Scientist: The target is 7-carboxy-7-deazaguanine synthase from Pseudomonadota.

Target sequence: MIHKKDEIKFVLCSREDYDWAKKILDQYQLTEKCHVLFSPVYQKLNTTDLGNWILEDHLPVRLQIQLHKLLWGEKPGV

Starting nanobody: EVQLVESGGGLVQAGGSLRLSCVASGIGIIILTVAWYRQPPGNERDWVATIGPASTDYADSVKGRFTVSRDNAKNTLYLQMNSLEPEDTATYYCWDLNRDIWGQGTLVTVSS

Here is the predicted structure of the unmutated complex.
């Protein structure tokens, strides 16, 4: 029988959201239980900044970008 | 399937107030990051406000007049609109950024 970890995605608008998410990861030990994804809101949180924060804090999370939004922005249906 | 439903739109006189709701329906839904957009008649959708898990942000044109909030127990987001002006006339949409889904919109008409 194959068991899969759940995924939890945090869509972050700011440093404050990032700090909140870090507290939640630590409080519930989520990175030990689940695959954790951090995704920046396009034009609200710079992707490079988020990546640097993750690296500096040594967080075992994945940085996810929405390629569709990166290429065409936040226009629905594109 | 997960759906967002906006409500609370209607006709209001300039200077008045409306409270819009965005209700998430579906099994096991939790709303974390939501944006409000509006589409004035004949125009493109404009960003209004965003509410994240720990922060909010507003377009300059609505700061001080509009407030976003959430009621996690009801899976509902609110947009409180005060001091409404005719240029606020638009269809208002909520957008769940975690799941990339939009509501159907609710029309707000502000008369002079």
């Amino acid at each position: 029988m194959i068991h899969k970890k759940d995924e939890i995605k945090f869509v972050l608008c700011s440093r404050e959201d990032y700090d909140w998410a870090k507290k939640i990861l630590d409080q519930y030990q989520l990175t030990e239980k689940c695959h954790v994804l951090f995704s920046p809101v396009y034009q609200k949180l710079n992707t490079t900044d988020l990546g640097n924060w993750i690296l500096e804090d040594h967080l075992p999370v994945r940085l996810q970008i929405q390629l569709h939004k990166l290429l065409w922005g936040e226009k629905p249906g594109v | 399937e997960v759906q967002l439903v906006e409500s609370g739109g209607g006709l209001v006189q300039a200077g008045g107030s409306l409270r819009l709701s965005c209700v998430a329906s579906g099994i096991g839904i939790i709303i974390l990051t939501v944006a409000w957009y509006r589409q004035p008649p004949g125009n493109e959708r404009d960003w209004v406000a965003t509410i994240g898990p720990a922060s909010t942000d507003y377009a300059d044109s609505v700061k001080g007049r509009f407030t976003v909030s959430r009621d996690n127990a009801k899976n509902t987001l609110y947009l409180q609109m005060n001091s409404l002006e005719p240029e606020d006339t638009a269809t208002y949409y909520c957008w769940d950024l975690n799941r990339d889904i939009w509501g159907q919109g609710t029309l707000v008409t502000v008369s002079s």

Colleague: Nothing here is measured; all structures and effects on binding are model predictions.

Scientist: Numbering each chain sequentially, the first design makes L32I and T33V in CDR1 and T50A in CDR2. Thr33 packs against target Val11 and hydrogen-bonds to its backbone, while Leu32 and Thr50 only graze the target. Would you expect these mutations to help engagement?

Colleague: No, they should hinder it greatly, and no reliable complex emerges. Valine lacks threonine's hydroxyl, so a lost hydrogen bond may contribute. We keep the parent sequence.

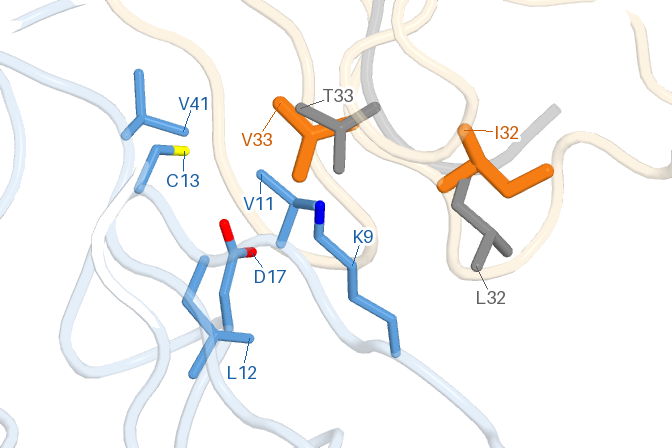
T33V and L32I near target Lys9 and Val11, with old side chains gray, new ones orange and target residues blue. Only one of the repeated predictions is pictured each time, with dashes for its possible hydrogen bonds; only those that persist from model to model count as bonds in the text.

Scientist: Hypothetically, would T33I, P53R and A54G make binding worse or better? In CDR2, Pro53 and Ala54 lie against the target helix carrying Asp17 and Trp20.

Colleague: Far worse, by prediction, with no dependable placement. The hydroxyl at 33 goes again, and glycine may loosen the loop.

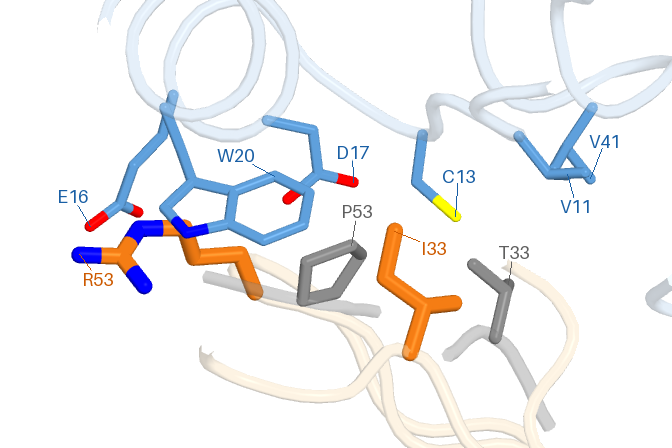
T33I and P53R near target Val11, Asp17 and Trp20.

Scientist: Does the G52A, N98H variant lose affinity? Gly52 skims target Cys13 and Asp17, and Asn98 in CDR3 rests on target Val11.

Colleague: Yes, the predicted loss is large. The docking is too uncertain for contacts to explain it.

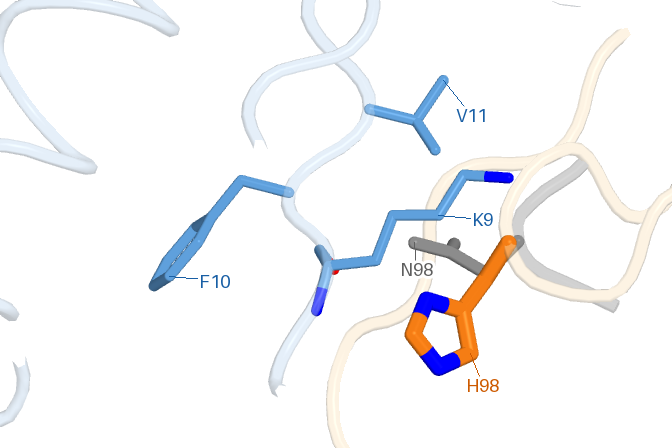
N98H beside target Lys9, Phe10 and Val11.

Scientist: Would you expect S55V, W95H and N98G to help? Ser55 hydrogen-bonds to target Ser14 and Asp17, and Trp95 in CDR3 leans on target Lys69 and Glu74.

Colleague: No, they should hinder engagement, and the binder's position is unresolved. Valine cannot replace serine's side-chain hydrogen bonds, which is one possible cause.

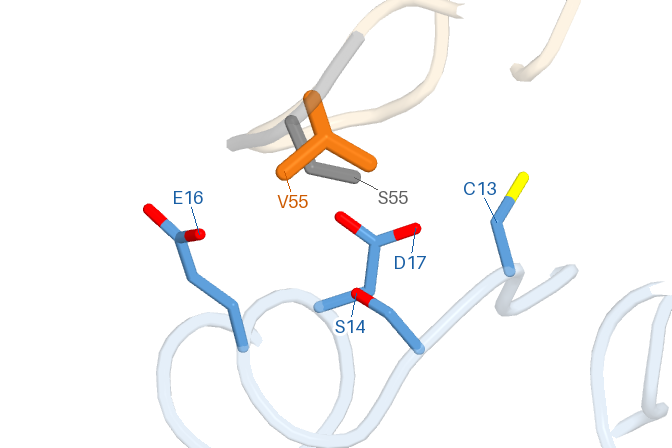
S55V beside target Ser14 and Asp17.

Scientist: Would D57G with D100N be worse or better? Asp57 in CDR2 brushes target Lys44, and Asp100 in CDR3 forms a salt bridge with target Lys69.

Colleague: Much worse, the model predicts, without a convincing complex. Removing two negative charges near lysines plausibly costs attraction.

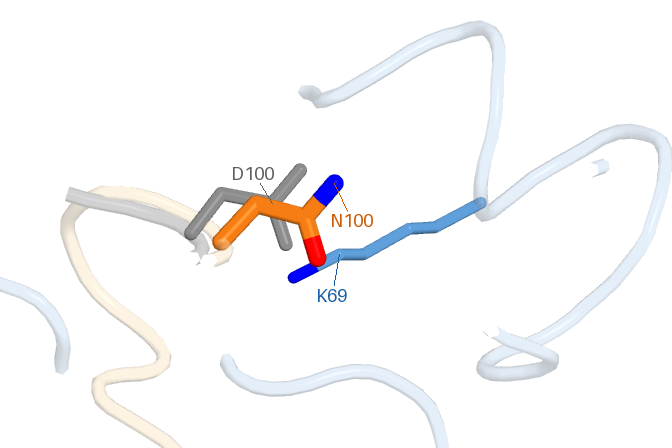
D100N near target Lys69, laid onto the earlier design's pose.

Scientist: Does W95K with N98H lose affinity? These replace the tryptophan on target Lys69 and Glu74 and the asparagine on target Val11.

Colleague: Yes, affinity is predicted to fall. With no trustworthy arrangement to inspect, the cause is unclear.

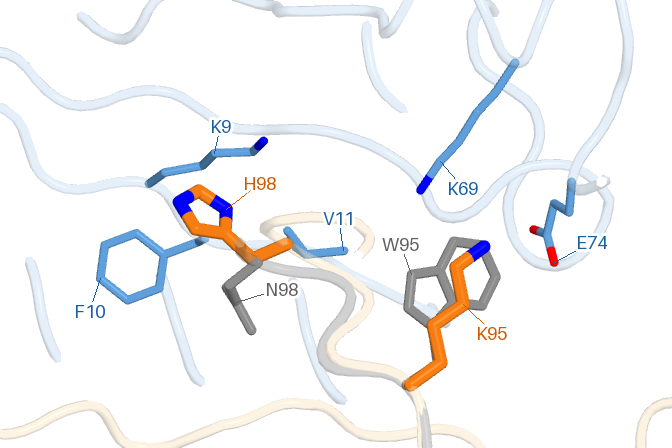
W95K and N98H near target Val11, Lys69 and Glu74, laid onto the earlier design's pose.

Scientist: Would you expect G52A with P53Y to help? Gly52 hardly reaches the target, and Pro53 touches its Asp17 and Trp20.

Colleague: Yes, they should help greatly. Ala52 packs against target Cys13. Tyr53 spans target Phe10, Val11, Leu12, Asp17 and Trp20, hydrogen-bonding to the Val11 backbone and, through its own backbone, to Asp17. The ring probably fills the space between strand and helix while its hydroxyl anchors it. Nearby, binder Ile30 and Ile31 gain aromatic contacts. This pair becomes the parent sequence.

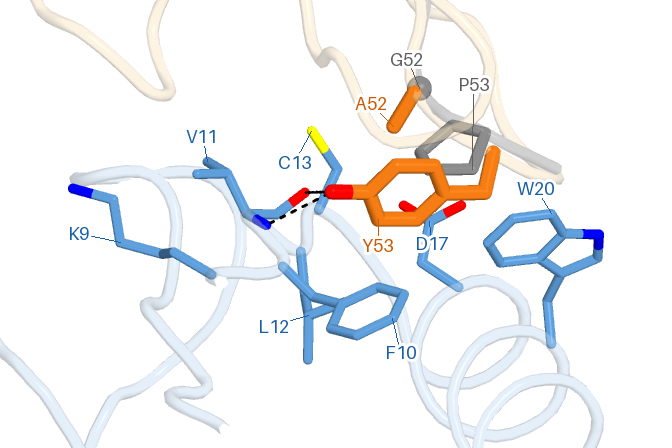
P53Y and G52A among target Phe10, Val11, Cys13, Asp17 and Trp20.

Scientist: Would V34M with Y53P be worse or better? Val34 in CDR1 makes no lasting contact, whereas Tyr53 bridges the target's strand and helix.

Colleague: The prediction is far worse, with no settled docking. Proline lacks tyrosine's reach and hydroxyl, though the methionine may also matter.

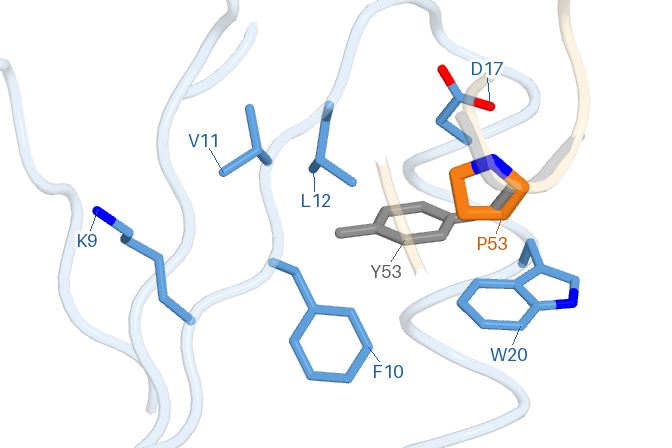
Y53P near target Phe10, Val11, Asp17 and Trp20.

Scientist: Does T33N with D57Y lose affinity? Thr33 still holds target Val11, and Asp57 now has a salt bridge to target Lys44.

Colleague: Yes, the expected loss is large, and the placement is unreliable. Tyrosine gives up the charge, and asparagine, though polar, may not match threonine's fit.

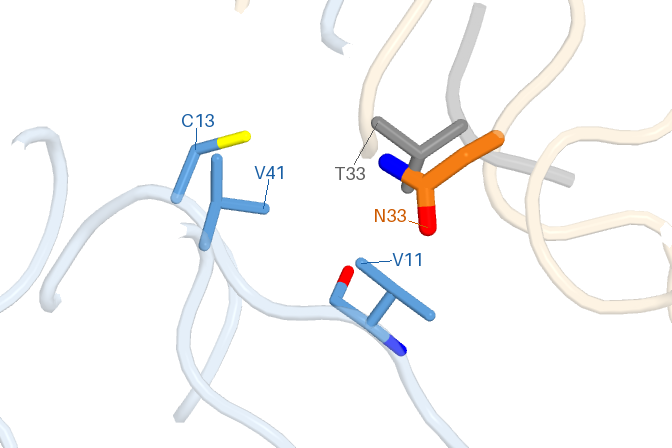
T33N near target Val11, Cys13 and Val41.

Scientist: Would you expect T50R with N98H to help? Thr50 grazes target Cys13 and Lys44. Asn98 touches target Val11 and now hydrogen-bonds to the Lys9 backbone.

Colleague: No, they should hinder engagement severely, leaving no credible complex. A long, positive arginine might crowd the site or repel target Lys44.

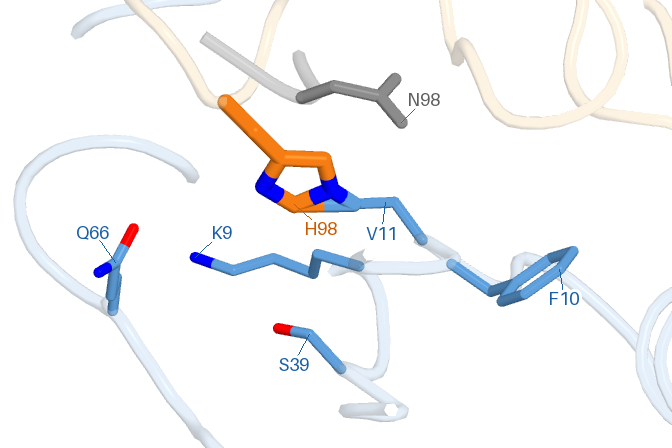
N98H near target Lys9, Phe10 and Val11.

Scientist: Would I31L with D100E be worse or better? Ile31 in CDR1 sits on target Phe10, and Asp100 now only skims target His68 and Lys69.

Colleague: Worse, in the model. Leu31 keeps the Phe10 contact and Glu100 reaches target Lys69, but binder Trp95 loses that lysine, and Leu97 and Asn98 lose backbone hydrogen bonds. The longer acid may displace CDR3.

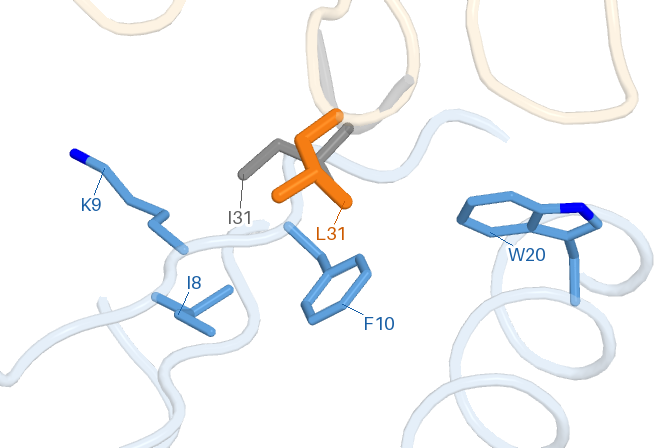
I31L near target Phe10 and Trp20.

Scientist: Does Y53F with S55T lose affinity? Tyr53 hydrogen-bonds to the target's Val11 backbone, and Ser55 to its Ser14 and Asp17.

Colleague: Yes, a large loss is predicted, and the binder finds no clear position. Phenylalanine drops the hydroxyl, and threonine's extra methyl may crowd a tight polar site. Either could be responsible.

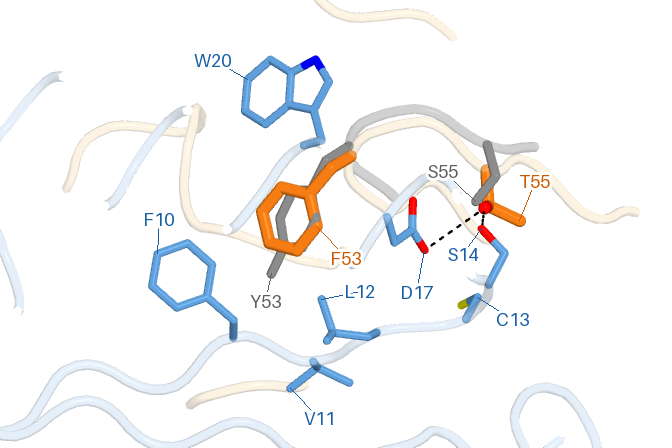
Y53F and S55T near target Val11, Ser14, Asp17 and Trp20.

Scientist: Would you expect G28D, A52G and Y53P to help? Gly28 in CDR1 has no stable contact, Ala52 touches target Cys13, and Tyr53 links strand and helix.

Colleague: No, they should hinder engagement. Asp28 finds no partner, Gly52 makes only glancing contact, and Pro53 holds just target Asp17 and Trp20. Losing the grip on the strand is the likely cost.

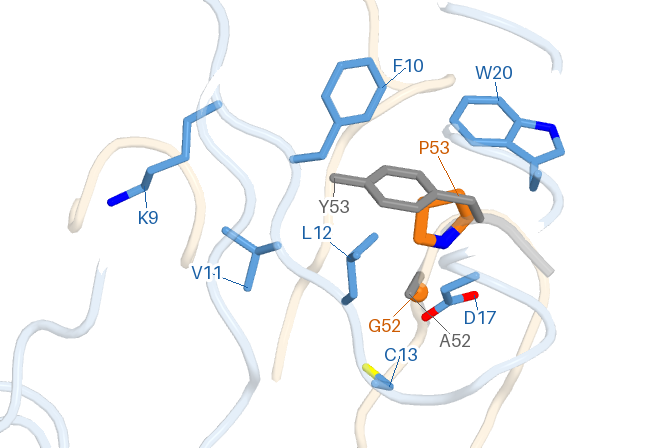
Y53P and A52G near target Val11, Cys13, Asp17 and Trp20.

Scientist: Would I29V, I31L and Y53P be worse or better? Ile29 has no steady partner, Ile31 meets target Phe10, and Tyr53 has its broad contacts.

Colleague: Predicted binding is worse. Val29 stays uninvolved, Leu31 moves to target Trp20, and Pro53 retains only that tryptophan. Ala52 is still present, which suggests it cannot make up for the tyrosine.

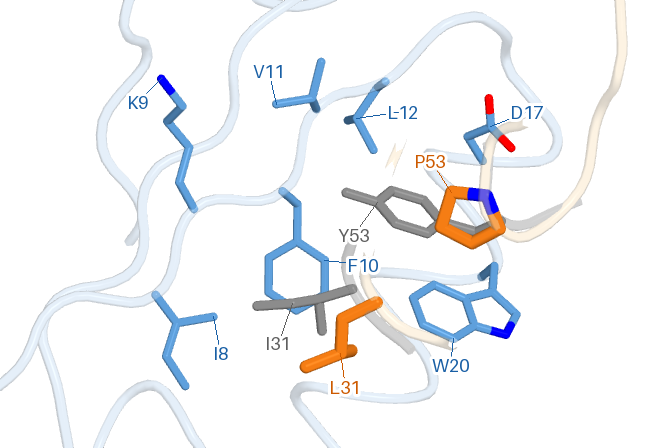
Y53P and I31L near target Phe10, Val11 and Trp20.

Scientist: Does the I30R, I31F, T50V variant lose affinity? Ile30 lies on target Trp20 and Ile31 on target Phe10, while Thr50 brushes target Cys13 and Lys44.

Colleague: No, it gains predicted affinity. The binder shifts, with Phe31 against target Trp20 and Val50 against target Cys13 and Trp72. Arg30 only grazes the helix, and binder Leu97 loses its hydrogen bond to target Gln66. Better hydrophobic packing at 31 and 50 probably outweighs that. All three enter the parent sequence.

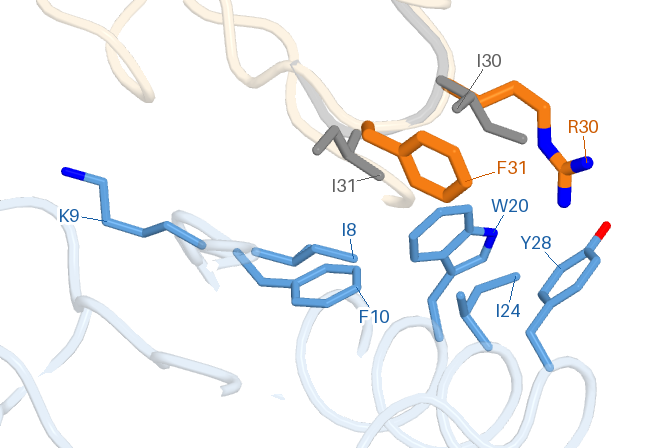
I31F and I30R near target Phe10, Trp20, Ile24 and Tyr28.

Scientist: Would you expect V50T with L97I to help? Val50 contacts target Cys13 and Trp72, and Leu97 in CDR3 contacts target Val11.

Colleague: No, they should hinder engagement. Thr50 loses the tryptophan, and both new residues touch the target only lightly. Added polarity at 50 and altered branching at 97 both seem to loosen the packing.

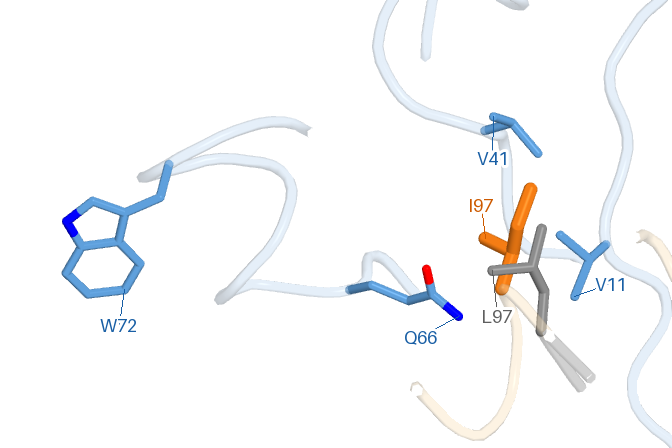
L97I near target Val11, Val41 and Gln66.

Scientist: Would W95K with N98H make this parent sequence worse or better? Trp95 rests on target Lys69, and Asn98 touches target Val11 and hydrogen-bonds to the Lys9 backbone.

Colleague: Better, by prediction, so both are kept. Lys95 has no steady contact, while His98 preserves the hydrogen bonds and packs against target Lys9 as well as Val11. The same pair hurts the starting sequence, so its benefit may depend on the earlier mutations positioning the loop.

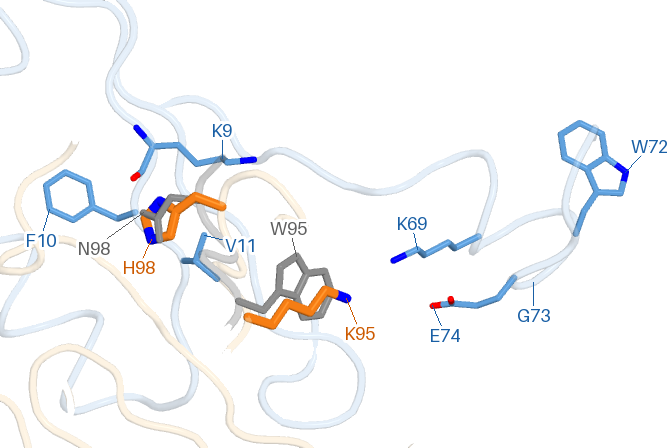
N98H and W95K near target Lys9, Val11, Lys69 and Glu74.

Scientist: Which design is best overall?

Colleague: That last one, carrying I30R, I31F, T50V, G52A, P53Y, W95K and N98H. It is predicted to bind far better than the start, with a confidently modelled interface.

Final sequence: EVQLVESGGGLVQAGGSLRLSCVASGIGIRFLTVAWYRQPPGNERDWVAVIAYASTDYADSVKGRFTVSRDNAKNTLYLQMNSLEPEDTATYYCKDLHRDIWGQGTLVTVSS

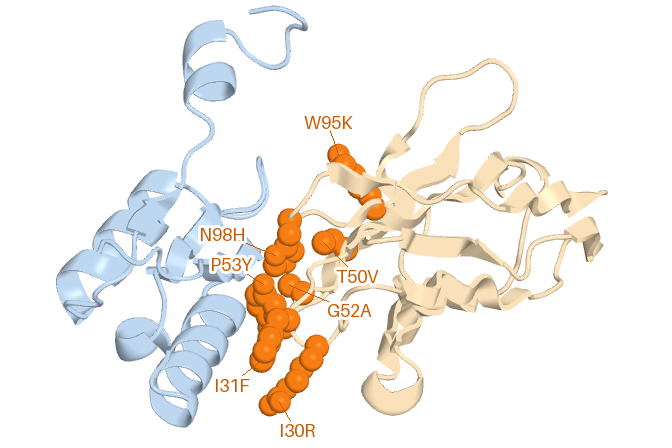
The final complex, with the target pale blue, the binder pale orange and the mutated side chains as orange spheres.

Scientist: What does this target want from a binder?

Colleague: The predictions favor a grip on its Lys9 to Leu12 strand and the neighboring helix. Tyrosine at binder position 53 bridges the two. Small hydroxyl-bearing residues supply hydrogen bonds, Thr33 to the target's Val11 backbone and Ser55 to its Ser14 and Asp17.

Around these, they favor an aromatic Phe31 against target Trp20 and Ile24, compact nonpolar Val50 and Ala52 against target Cys13, and Leu97 by target Val41. Acidic Asp57 pairs with target Lys44, where binder Trp47 also packs, and His98 suits target Lys9 once the rest is in place.

They argue against proline at 53, losing the hydroxyls at 33, 53 or 55, removing the charge at 57, and arginine at 50. Every design combines mutations, so these individual preferences remain inferences.